# Varying a nanobody against an FHA domain-containing protein

The target is an FHA domain-containing protein from Chloroflexota, or possibly one domain of it.

Target sequence: MSNEPERNVFLIINQQITPLIKDVTSFGRLLDNDVVLQDESISRHHAEICSEDGKYILIDKNSTSGTFVNGRRIARCVLNSGDLISLATLQIMFVNNNSKIADHSALATNNLVLKSNRKGDPDGA

Starting nanobody, numbered sequentially along the chain: QVQLVESGGGLVQAGGSLRLSCAASGLTSSIGATAWFRRAPGKEREFVAAIRRNGINTYYADSVKGRFTISRDHAKNTVSLQMNSLRPEDTAVYYCAAANKVIINGYDYEDLYDYWGQGTRVTVSA

Backbone model:
């Protein structure tokens, strides 16, 4: 009997299912990211999804073009199944089969201080 | 760690066909894309073709479009390159490469690929 964690929590990116199996999944133009987007509008380290106690938190890493959930710019957002994440022109759907449909009251606050750290994050690419 | 082993290379006359295979072993569950590159004598290594883990999205260098087909066999955990209508300029060592990441675009940028095979030689005689 197989354990298939990719069926429970995953991203859909350009018709490809990408399981969220790491505690931190990074997005950016640099090669050290888990999802690499070779686009001038994407920051070198653009965003991360962090897994904490069964919740998935999208964090903007001080990106130039911003990180959006369902059309709304965010600094930090708890993801709900069916949420549409936008990084510049890239659209990503978040799926969490272990959670209920998003509650309206669960909106992320815009004033959260990002823990982004520019240490070891060179400009350019 | 992922290990890649190419096979299927050899000598073929122009107009002929060869099928290359790349077998992956080890921690393969995190591989997001597999590609073929080639290095002709005296030249830089160049992109040939790539396929995403889903086995559907494929990408080709212009020089091989319509002649080469990349495919993935989920049951055998292999990626194959069917090379038809071979030309002398296709003579090269062909390398299988795999990325331990999701690549959205830029499949021809070899720095995106984390694992490389040792290569298989293809010689196309006139």
């Amino acid at each position: 009997m197989s354990n298939e964690p990719e069926r429970n929590v995953f991203l859909i990116i350009n018709q490809q299912i990408t399981p969220l199996i790491k505690d931190v999944t990074s997005f950016g133009r640099l090669l050290d990211n888990d999802v690499v987007l070779q686009d001038e509008s994407i920051s070198r380290h653009h965003a991360e999804i962090c897994s904490e106690d069964g919740k998935y938190i999208l964090i903007d890493k001080n990106s130039t073009s911003g990180t959006f959930v369902n059309g709304r710019r965010i600094a930090r957002c708890v993801l709900n199944s069916g949420d549409l994440i936008s990084l510049a022109t890239l659209q990503i759907m978040f799926v969490n089969n272990n959670s209920k449909i998003a509650d309206h009251s669960a909106l992320a606050t815009n004033n959260l201080v990002l823990k982004s750290n520019r240490k070891g994050d060179p400009d350019g690419a | 760690q992922v290990q890649l082993v190419e096979s299927g290379g050899g000598l073929v006359q122009a107009g002929g066909s060869l099928r290359l295979s790349c077998a992956a072993s080890g921690l393969t569950s995190s591989i997001g894309a597999t590609a073929w590159f080639r290095r002709a004598p005296g030249k830089e290594r160049e992109f040939v073709a790539a396929i995403r883990r889903n086995g559907i999205n494929t990408y080709y260098a212009d020089s091989v479009k319509g002649r080469f087909t990349i495919s993935r066999d989920h049951a055998k955990n292999t990626v194959s390159l069917q090379m038809n209508s071979l030309r002398p300029e296709d003579t090269a060592v062909y390398y299988c490469a795999a990325a331990n990441k999701v690549i959205i675009n830029g499949y021809d940028y070899e720095d995106l690929y984390d694992y490389w095979g040792q290569g298989t030689r293809v010689t196309v005689s006139a």

All structures and outcomes here are a model's predictions, and none has been verified by measurement.

## The CDR3 loop

The first round makes Tyr109Asn in the binder, and predicted binding improves over the starting design. Tyr109, in CDR3, only grazes the target's Leu31 and Gln38, and the smaller asparagine keeps just a light touch on Gln38. Elsewhere, the binder's Lys101 gains contact with target Asp34. The aromatic ring seems to contribute little, and removing it may let the loop settle more comfortably. This variant becomes the working design, on which substitutions are made until a better one replaces it.

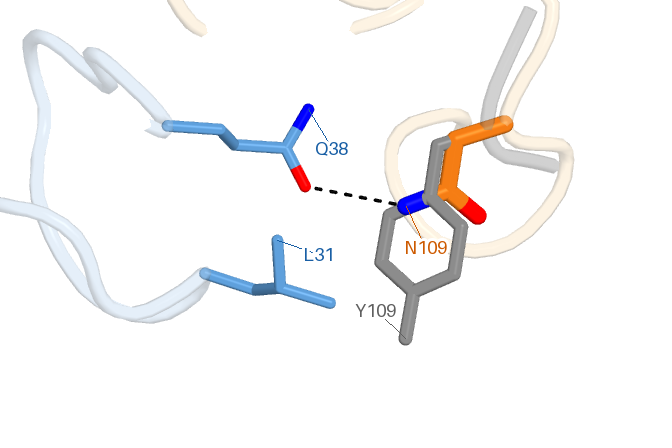
Tyr109Asn beside target Leu31 and Gln38, with the old side chain in gray, the new one in orange and the target's residues in blue. These views use one predicted model apiece and draw its polar contacts as dashes; only those that persist from model to model count as bonds in the text.

For the Asn109Leu variant, predicted affinity falls relative to the working design. Leucine brushes target Gln38 just as asparagine does, so the contacts do not explain the difference. The two side chains are similar in size, and a polar amide may simply suit the neighborhood of a glutamine better than a hydrocarbon does. Asn109 stays.

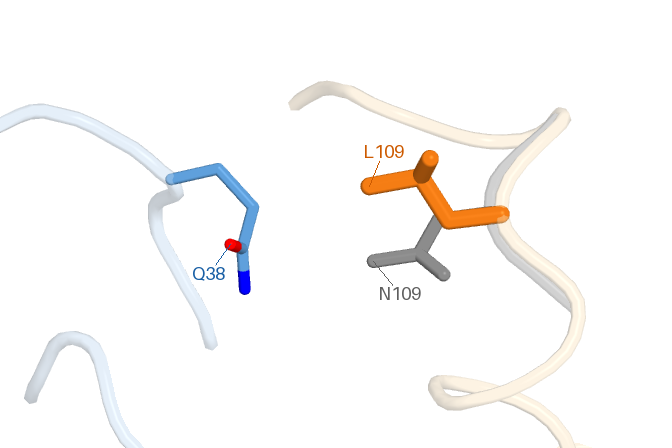
Asn109Leu near target Gln38, with the old binder laid onto the new pose.

Ile104Asp presumably makes the binder far inferior to the working design. Ile104, in CDR3, nestles against the target's Val35, Val36, Leu37 and Leu90, and its backbone hydrogen-bonds to that of Val36. With aspartate there, the model cannot place the binder reliably. A likely reason is that a carboxylate must shed water to enter this hydrophobic patch, where it finds no compensating charge. The working design keeps isoleucine.

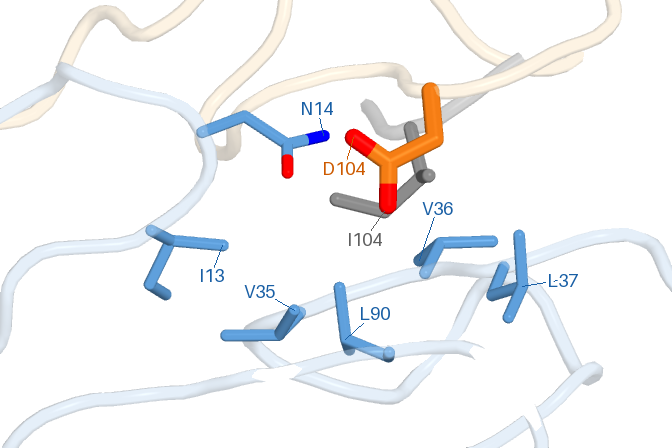
Ile104Asp laid onto the earlier design's pose, among target residues including Val35, Val36, Leu37 and Leu90.

## Backbone contacts of CDR2 and CDR3

With Arg53Pro + Val102His applied, binding is presumably reduced. In CDR2, Arg53 rests against target Gln16 and hydrogen-bonds to it through its own backbone, whereas proline makes no lasting contact. In CDR3, His102 preserves valine's backbone hydrogen bonds with target Asp34 and Val36 and its contact with Val35, and also reaches Thr18. Next door, the binder's Lys101 loses its hydrogen bond to the backbone of target Leu31 and its contact with Asp34. Proline restricts the backbone and has no amide hydrogen, while histidine is bulkier than valine, so either could be responsible. Neither is kept.

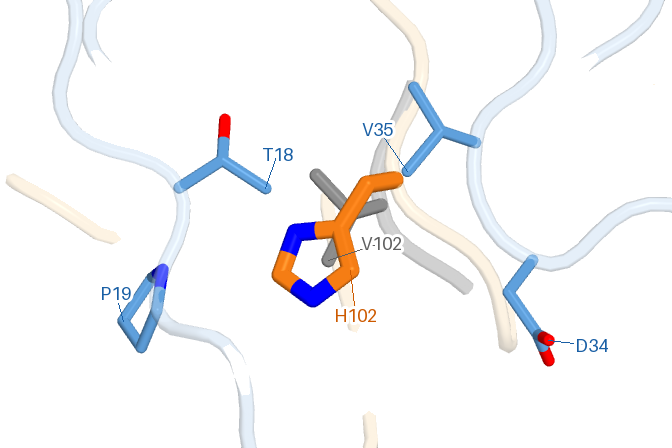
Val102His with target Thr18, Pro19, Asp34 and Val35, the old binder laid onto the new pose.

Next to the working design, the Asn54Ser variant is predicted to bind worse. The backbone of Asn54, in CDR2, hydrogen-bonds to target Gln16, but serine holds no consistent contact. The binder shifts on the target, and its Asn105 comes against target Leu37. Since the lost bond belongs to the backbone, the asparagine side chain may act indirectly, by shaping the loop. Asn54 remains.

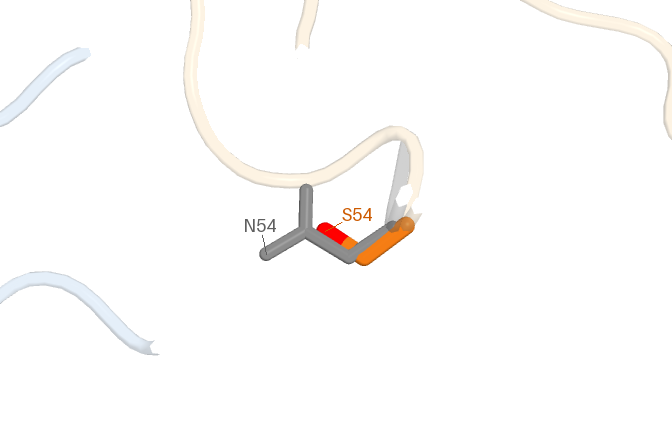
Asn54Ser with the old binder laid onto the new pose and no target residue near enough to draw.

## CDR3 together with its neighboring loops

For the Gly32Lys + Asn109Arg variant, computed affinity declines. Gly32, in CDR1, lies at the fringe of target Gln16, and Asn109 at the fringe of target Gln38. Both become long, positively charged residues, and the resulting complex is too uncertain for its contacts to be read. This round cannot separate the two effects, and the pair is set aside.

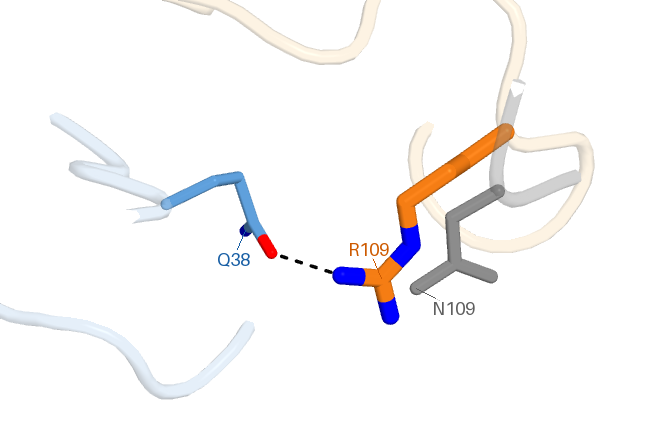
Asn109Arg beside target Gln38.

The next round makes Asn109Glu, and modelled binding deteriorates versus the working design. Asparagine's glancing contact with target Gln38 gives way to a complex with no dependable geometry. Tyrosine, leucine and glutamate now each rank below asparagine, which suggests a preference for a compact, neutral, polar side chain. Asn109 is retained.

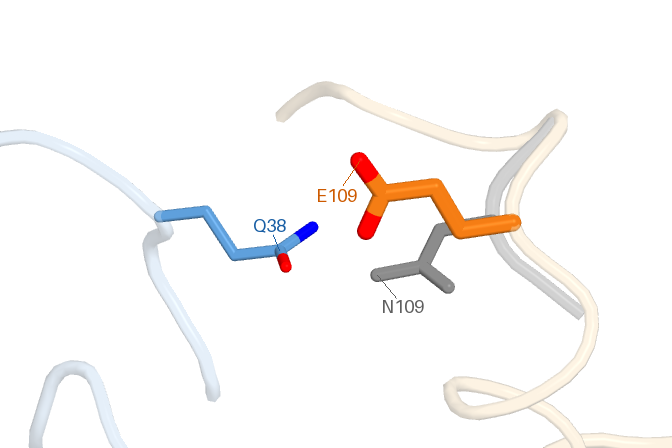
Asn109Glu near target Gln38, laid onto the earlier design's pose.

For Ile104Asp + Leu112Met, expected affinity falls far below that of the working design. Ile104 covers the target's Val35, Val36, Leu37 and Leu90, while Leu112, further along CDR3, leans on target Leu31, Val36 and Gln38. The variant has no trustworthy placement. Ile104Asp alone already causes a large predicted loss, so it is enough to account for this one, and the effect of methionine remains unknown. Both are dropped.

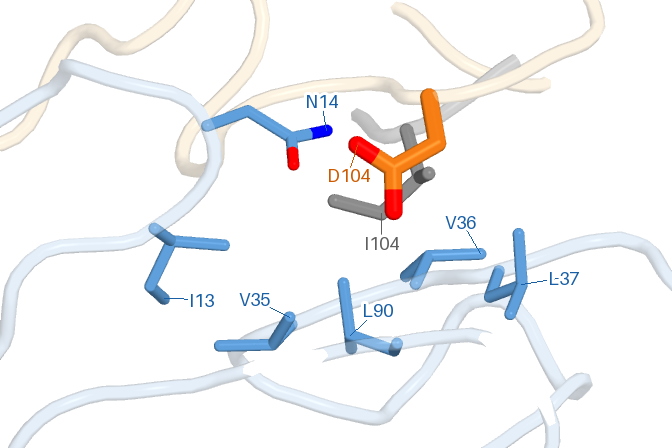
Ile104Asp laid onto the earlier design's pose, with target Ile13, Asn14, Val35, Val36, Leu37 and Leu90.

In terms of binding the target, Arg52His + Ile104Phe presumably leaves the binder far behind the working design. Arg52, in CDR2, donates a hydrogen bond to the backbone of target Asn14, and Ile104 sits on the hydrophobic patch. The model finds no convincing arrangement for the variant. Phenylalanine is hydrophobic too, but its broad, rigid ring may not fit where isoleucine does. The shorter histidine could also contribute, and neither substitution is carried forward.

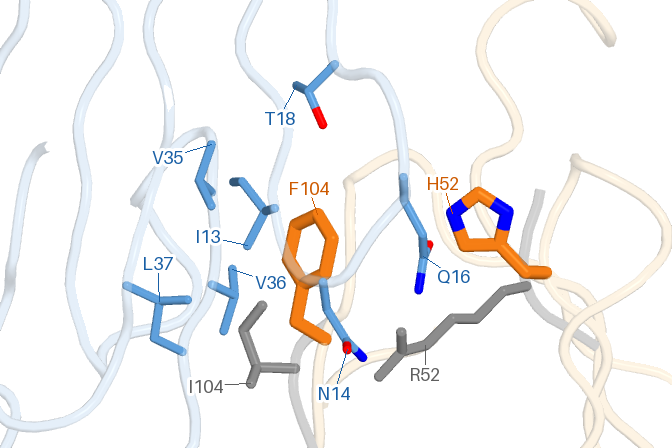
Arg52His + Ile104Phe among target residues including Asn14, Gln16, Val35, Val36 and Leu37.

With Gly106Asp + Asp111Ser in place, binding is presumably weakened. In CDR3, Asp106 presses against target Gln38, which glycine only skims, and Ser111 stays as marginal to target Leu31 as aspartate is. Meanwhile, the binder's Leu112 loses contact with target Val36. Added contact at the polar rim may be poor compensation for lost hydrophobic packing, though neither substitution can be singled out. The working design is unchanged.

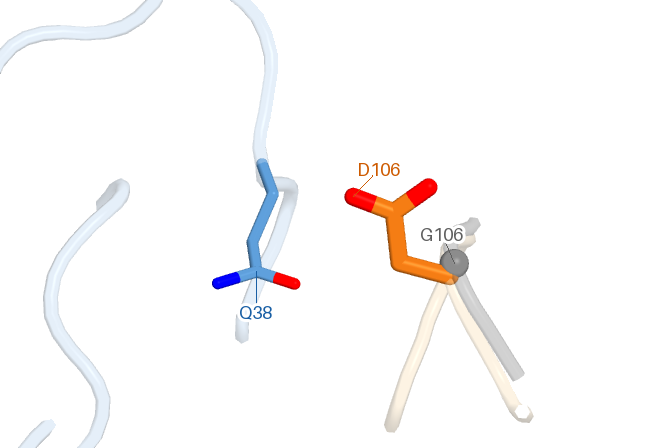
Gly106Asp beside target Gln38.

Compared with the working design, the Asn54Ser + Gly106Ala variant is expected to bind far worse. Beforehand, the Asn54 backbone bonds to target Gln16 and Gly106 lightly meets target Gln38. Afterward, no contacts can be assigned with confidence. The drop is larger than with Asn54Ser alone, which suggests that alanine adds a cost, perhaps because the loop needs backbone angles that glycine adopts more easily. The pair is discarded.

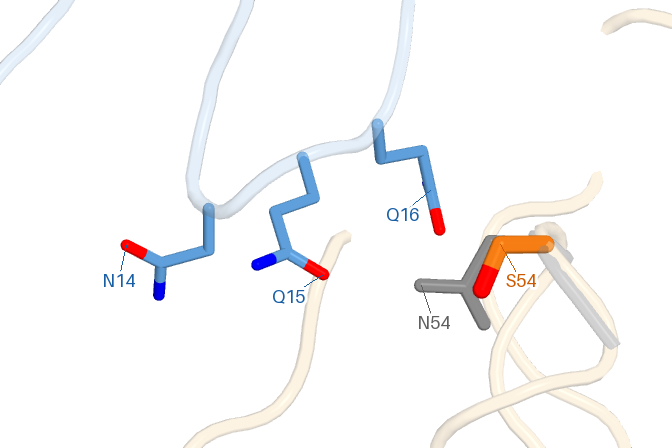
Asn54Ser laid onto the earlier design's pose, with target Asn14, Gln15 and Gln16.

## The loops facing target Gln16

For the Gly32Lys + Arg52Asp variant, predicted affinity improves. Lys32, like glycine, hardly reaches target Gln16. Asp52 settles against Gln16 and gives up arginine's hydrogen bond to the backbone of target Asn14, which the binder's Asn57 now supplies. The binder's Lys101 also loses its hydrogen bond to target Leu31, so that bond appears dispensable. The contacts suggest a rearrangement of CDR2, but neither substitution is tested alone. Both enter the working design.

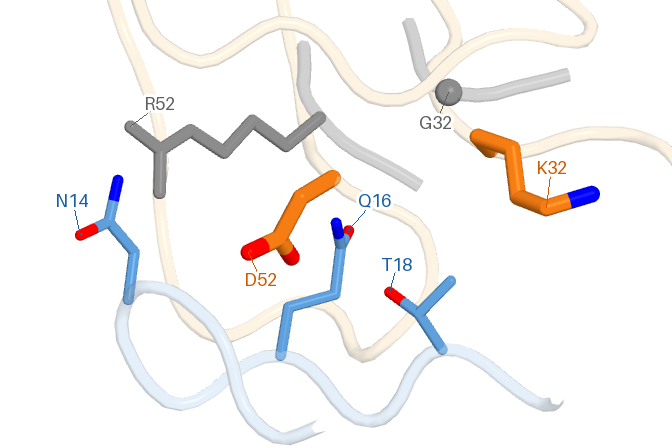
Gly32Lys + Arg52Asp with target Asn14, Gln16 and Thr18.

Asp52Pro follows, and computed binding improves over the new working design. Proline lies against target Gln16 as aspartate does, and the changes appear nearby. The binder's Asn54 gains a backbone-to-backbone hydrogen bond with target Ile17 and packs against it, while Asn57 releases target Asn14. Proline's ring limits backbone motion and may hold CDR2 in a shape that pairs with this target strand. Pro52 is carried forward.

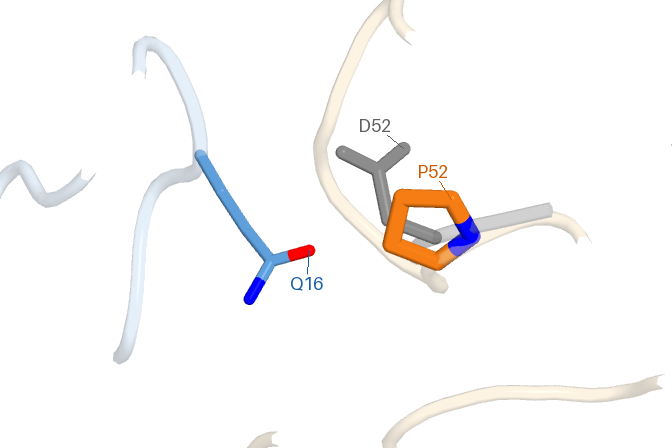
Asp52Pro beside target Gln16.

## Along the target's strands

For the Lys101Met variant, modelled affinity falls steeply relative to the working design. Lys101, in CDR3, lies across target Leu31 and Val36, and methionine keeps Val36 but trades Leu31 for Asp34. The binder's Leu112 loses its packing against target Val36, as does Asn54 against Ile17, although Asn57 regains its bond to target Asn14. Removing a positive charge near the acidic Asp34 may matter, as may the loosening of both loops. Lysine stays.

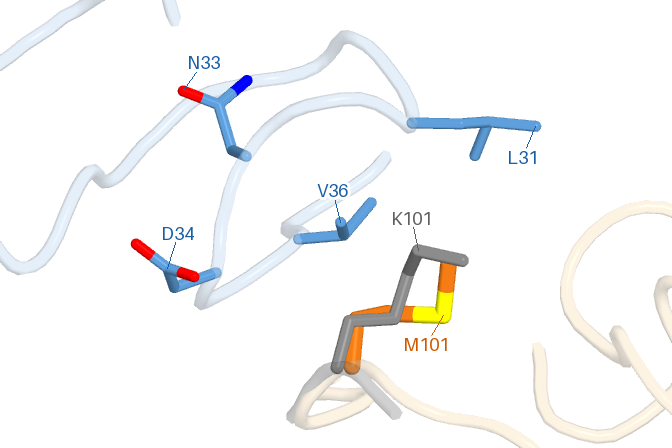
Lys101Met with target Leu31, Asn33, Asp34 and Val36.

Asn54Ser, now tried alongside Pro52, presumably makes the binder inferior to the working design. Here Asn54 packs against target Ile17 and hydrogen-bonds to its backbone through both main chain and side chain. Serine merely rests on target Gln16, and the binder's Lys101 slips off target Leu31. Serine may be too short to reproduce the amide's interactions. Asparagine is favored in both settings of the loop and is kept.

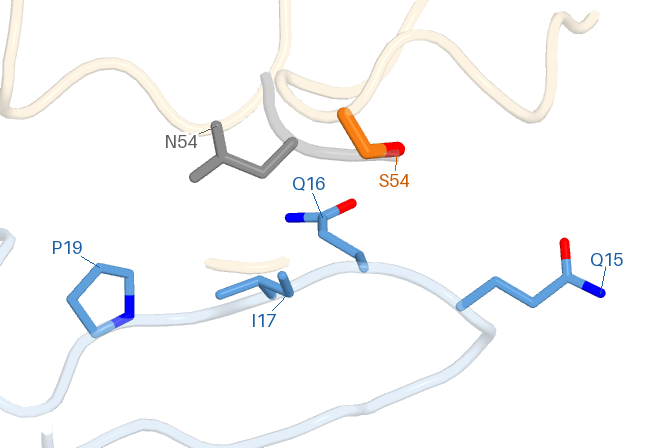
Asn54Ser with target Gln15, Gln16, Ile17 and Pro19.

With Asn105Thr + Leu112Ile applied, binding is presumably much reduced. Thr105 preserves asparagine's hydrogen bond to the backbone of target Gln38 but no longer packs against that residue. Ile112 meets target Leu31, Val36 and Gln38, just as leucine does. Elsewhere in CDR3, Lys101 loses its packing against target Leu31, as does Ile104 against Val36. In CDR2, Ile56 gains contact with target Gln15, and Asn57 bonds to the backbone of target Asn14. Both new side chains branch close to the backbone and may distort CDR3, though their shares cannot be separated. Neither is adopted.

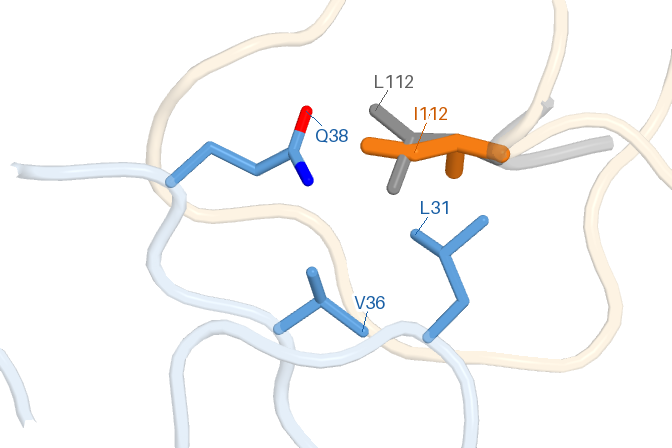
Leu112Ile with target Leu31, Val36 and Gln38.

Next to the working design, the Val102Ile variant is predicted to bind less well. Isoleucine keeps the backbone hydrogen bonds with target Asp34 and Val36 and the contact with Val35, and adds Thr18. However, the binder's Asn54 loses its backbone pairing with the adjacent target residue, Ile17. The extra carbon may crowd the place where CDR2 and CDR3 meet the target. Valine is retained.

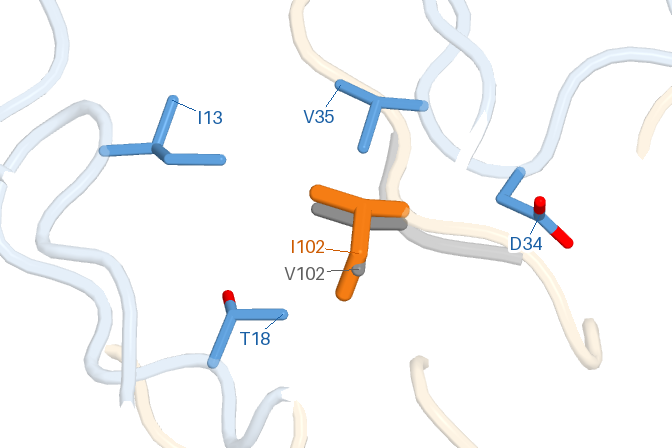
Val102Ile with target Ile13, Thr18, Asp34 and Val35, the old binder laid onto the new pose.

## The whole interface

The best design of the series carries Gly32Lys + Arg52Pro + Tyr109Asn. It is predicted to bind far better than the start, and its interface is modelled with moderate confidence.

Final sequence: QVQLVESGGGLVQAGGSLRLSCAASGLTSSIKATAWFRRAPGKEREFVAAIPRNGINTYYADSVKGRFTISRDHAKNTVSLQMNSLRPEDTAVYYCAAANKVIINGYDNEDLYDYWGQGTRVTVSA

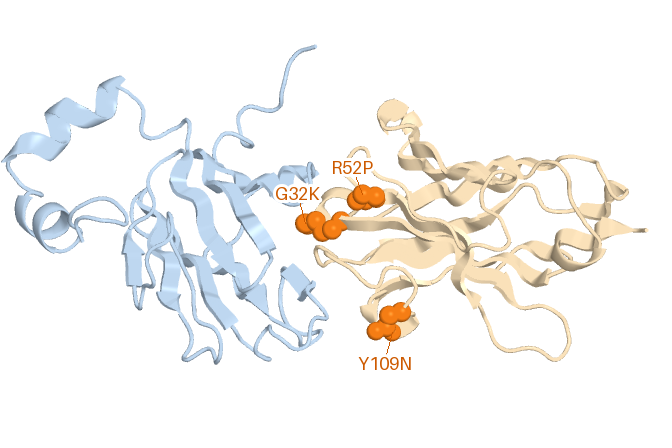
The final complex, with the target in pale blue, the binder in pale orange and the side chains changed by Gly32Lys + Arg52Pro + Tyr109Asn as orange spheres.

The predictions favor a CDR3 that pairs its backbone with target Asp34 and Val36 and covers the hydrophobic surface around them. The binder's Val102 and Ile104 provide that pairing, with compact valine preferred at 102 and aliphatic isoleucine at 104 reaching target Ile13, Val35, Val36, Leu37 and Leu90. The long, charged Lys101 and the hydrophobic Leu112 cover target Leu31 and Val36. Target Gln38 is best served by small amides, Asn105 and Asn109, both of which hydrogen-bond to it in the final model. In CDR2, the favored combination is a rigid proline at 52 against target Gln16 and an asparagine at 54 bonded to target Ile17.

The predictions disfavor aspartate at 104 and methionine at 101 most clearly, followed by serine at 54, extra bulk at 102, and aromatic, aliphatic or acidic residues at 109. Phenylalanine at 104 and replacements of Arg53, Asn105, Gly106, Asp111 or Leu112 also call for caution, though that evidence comes only from paired substitutions.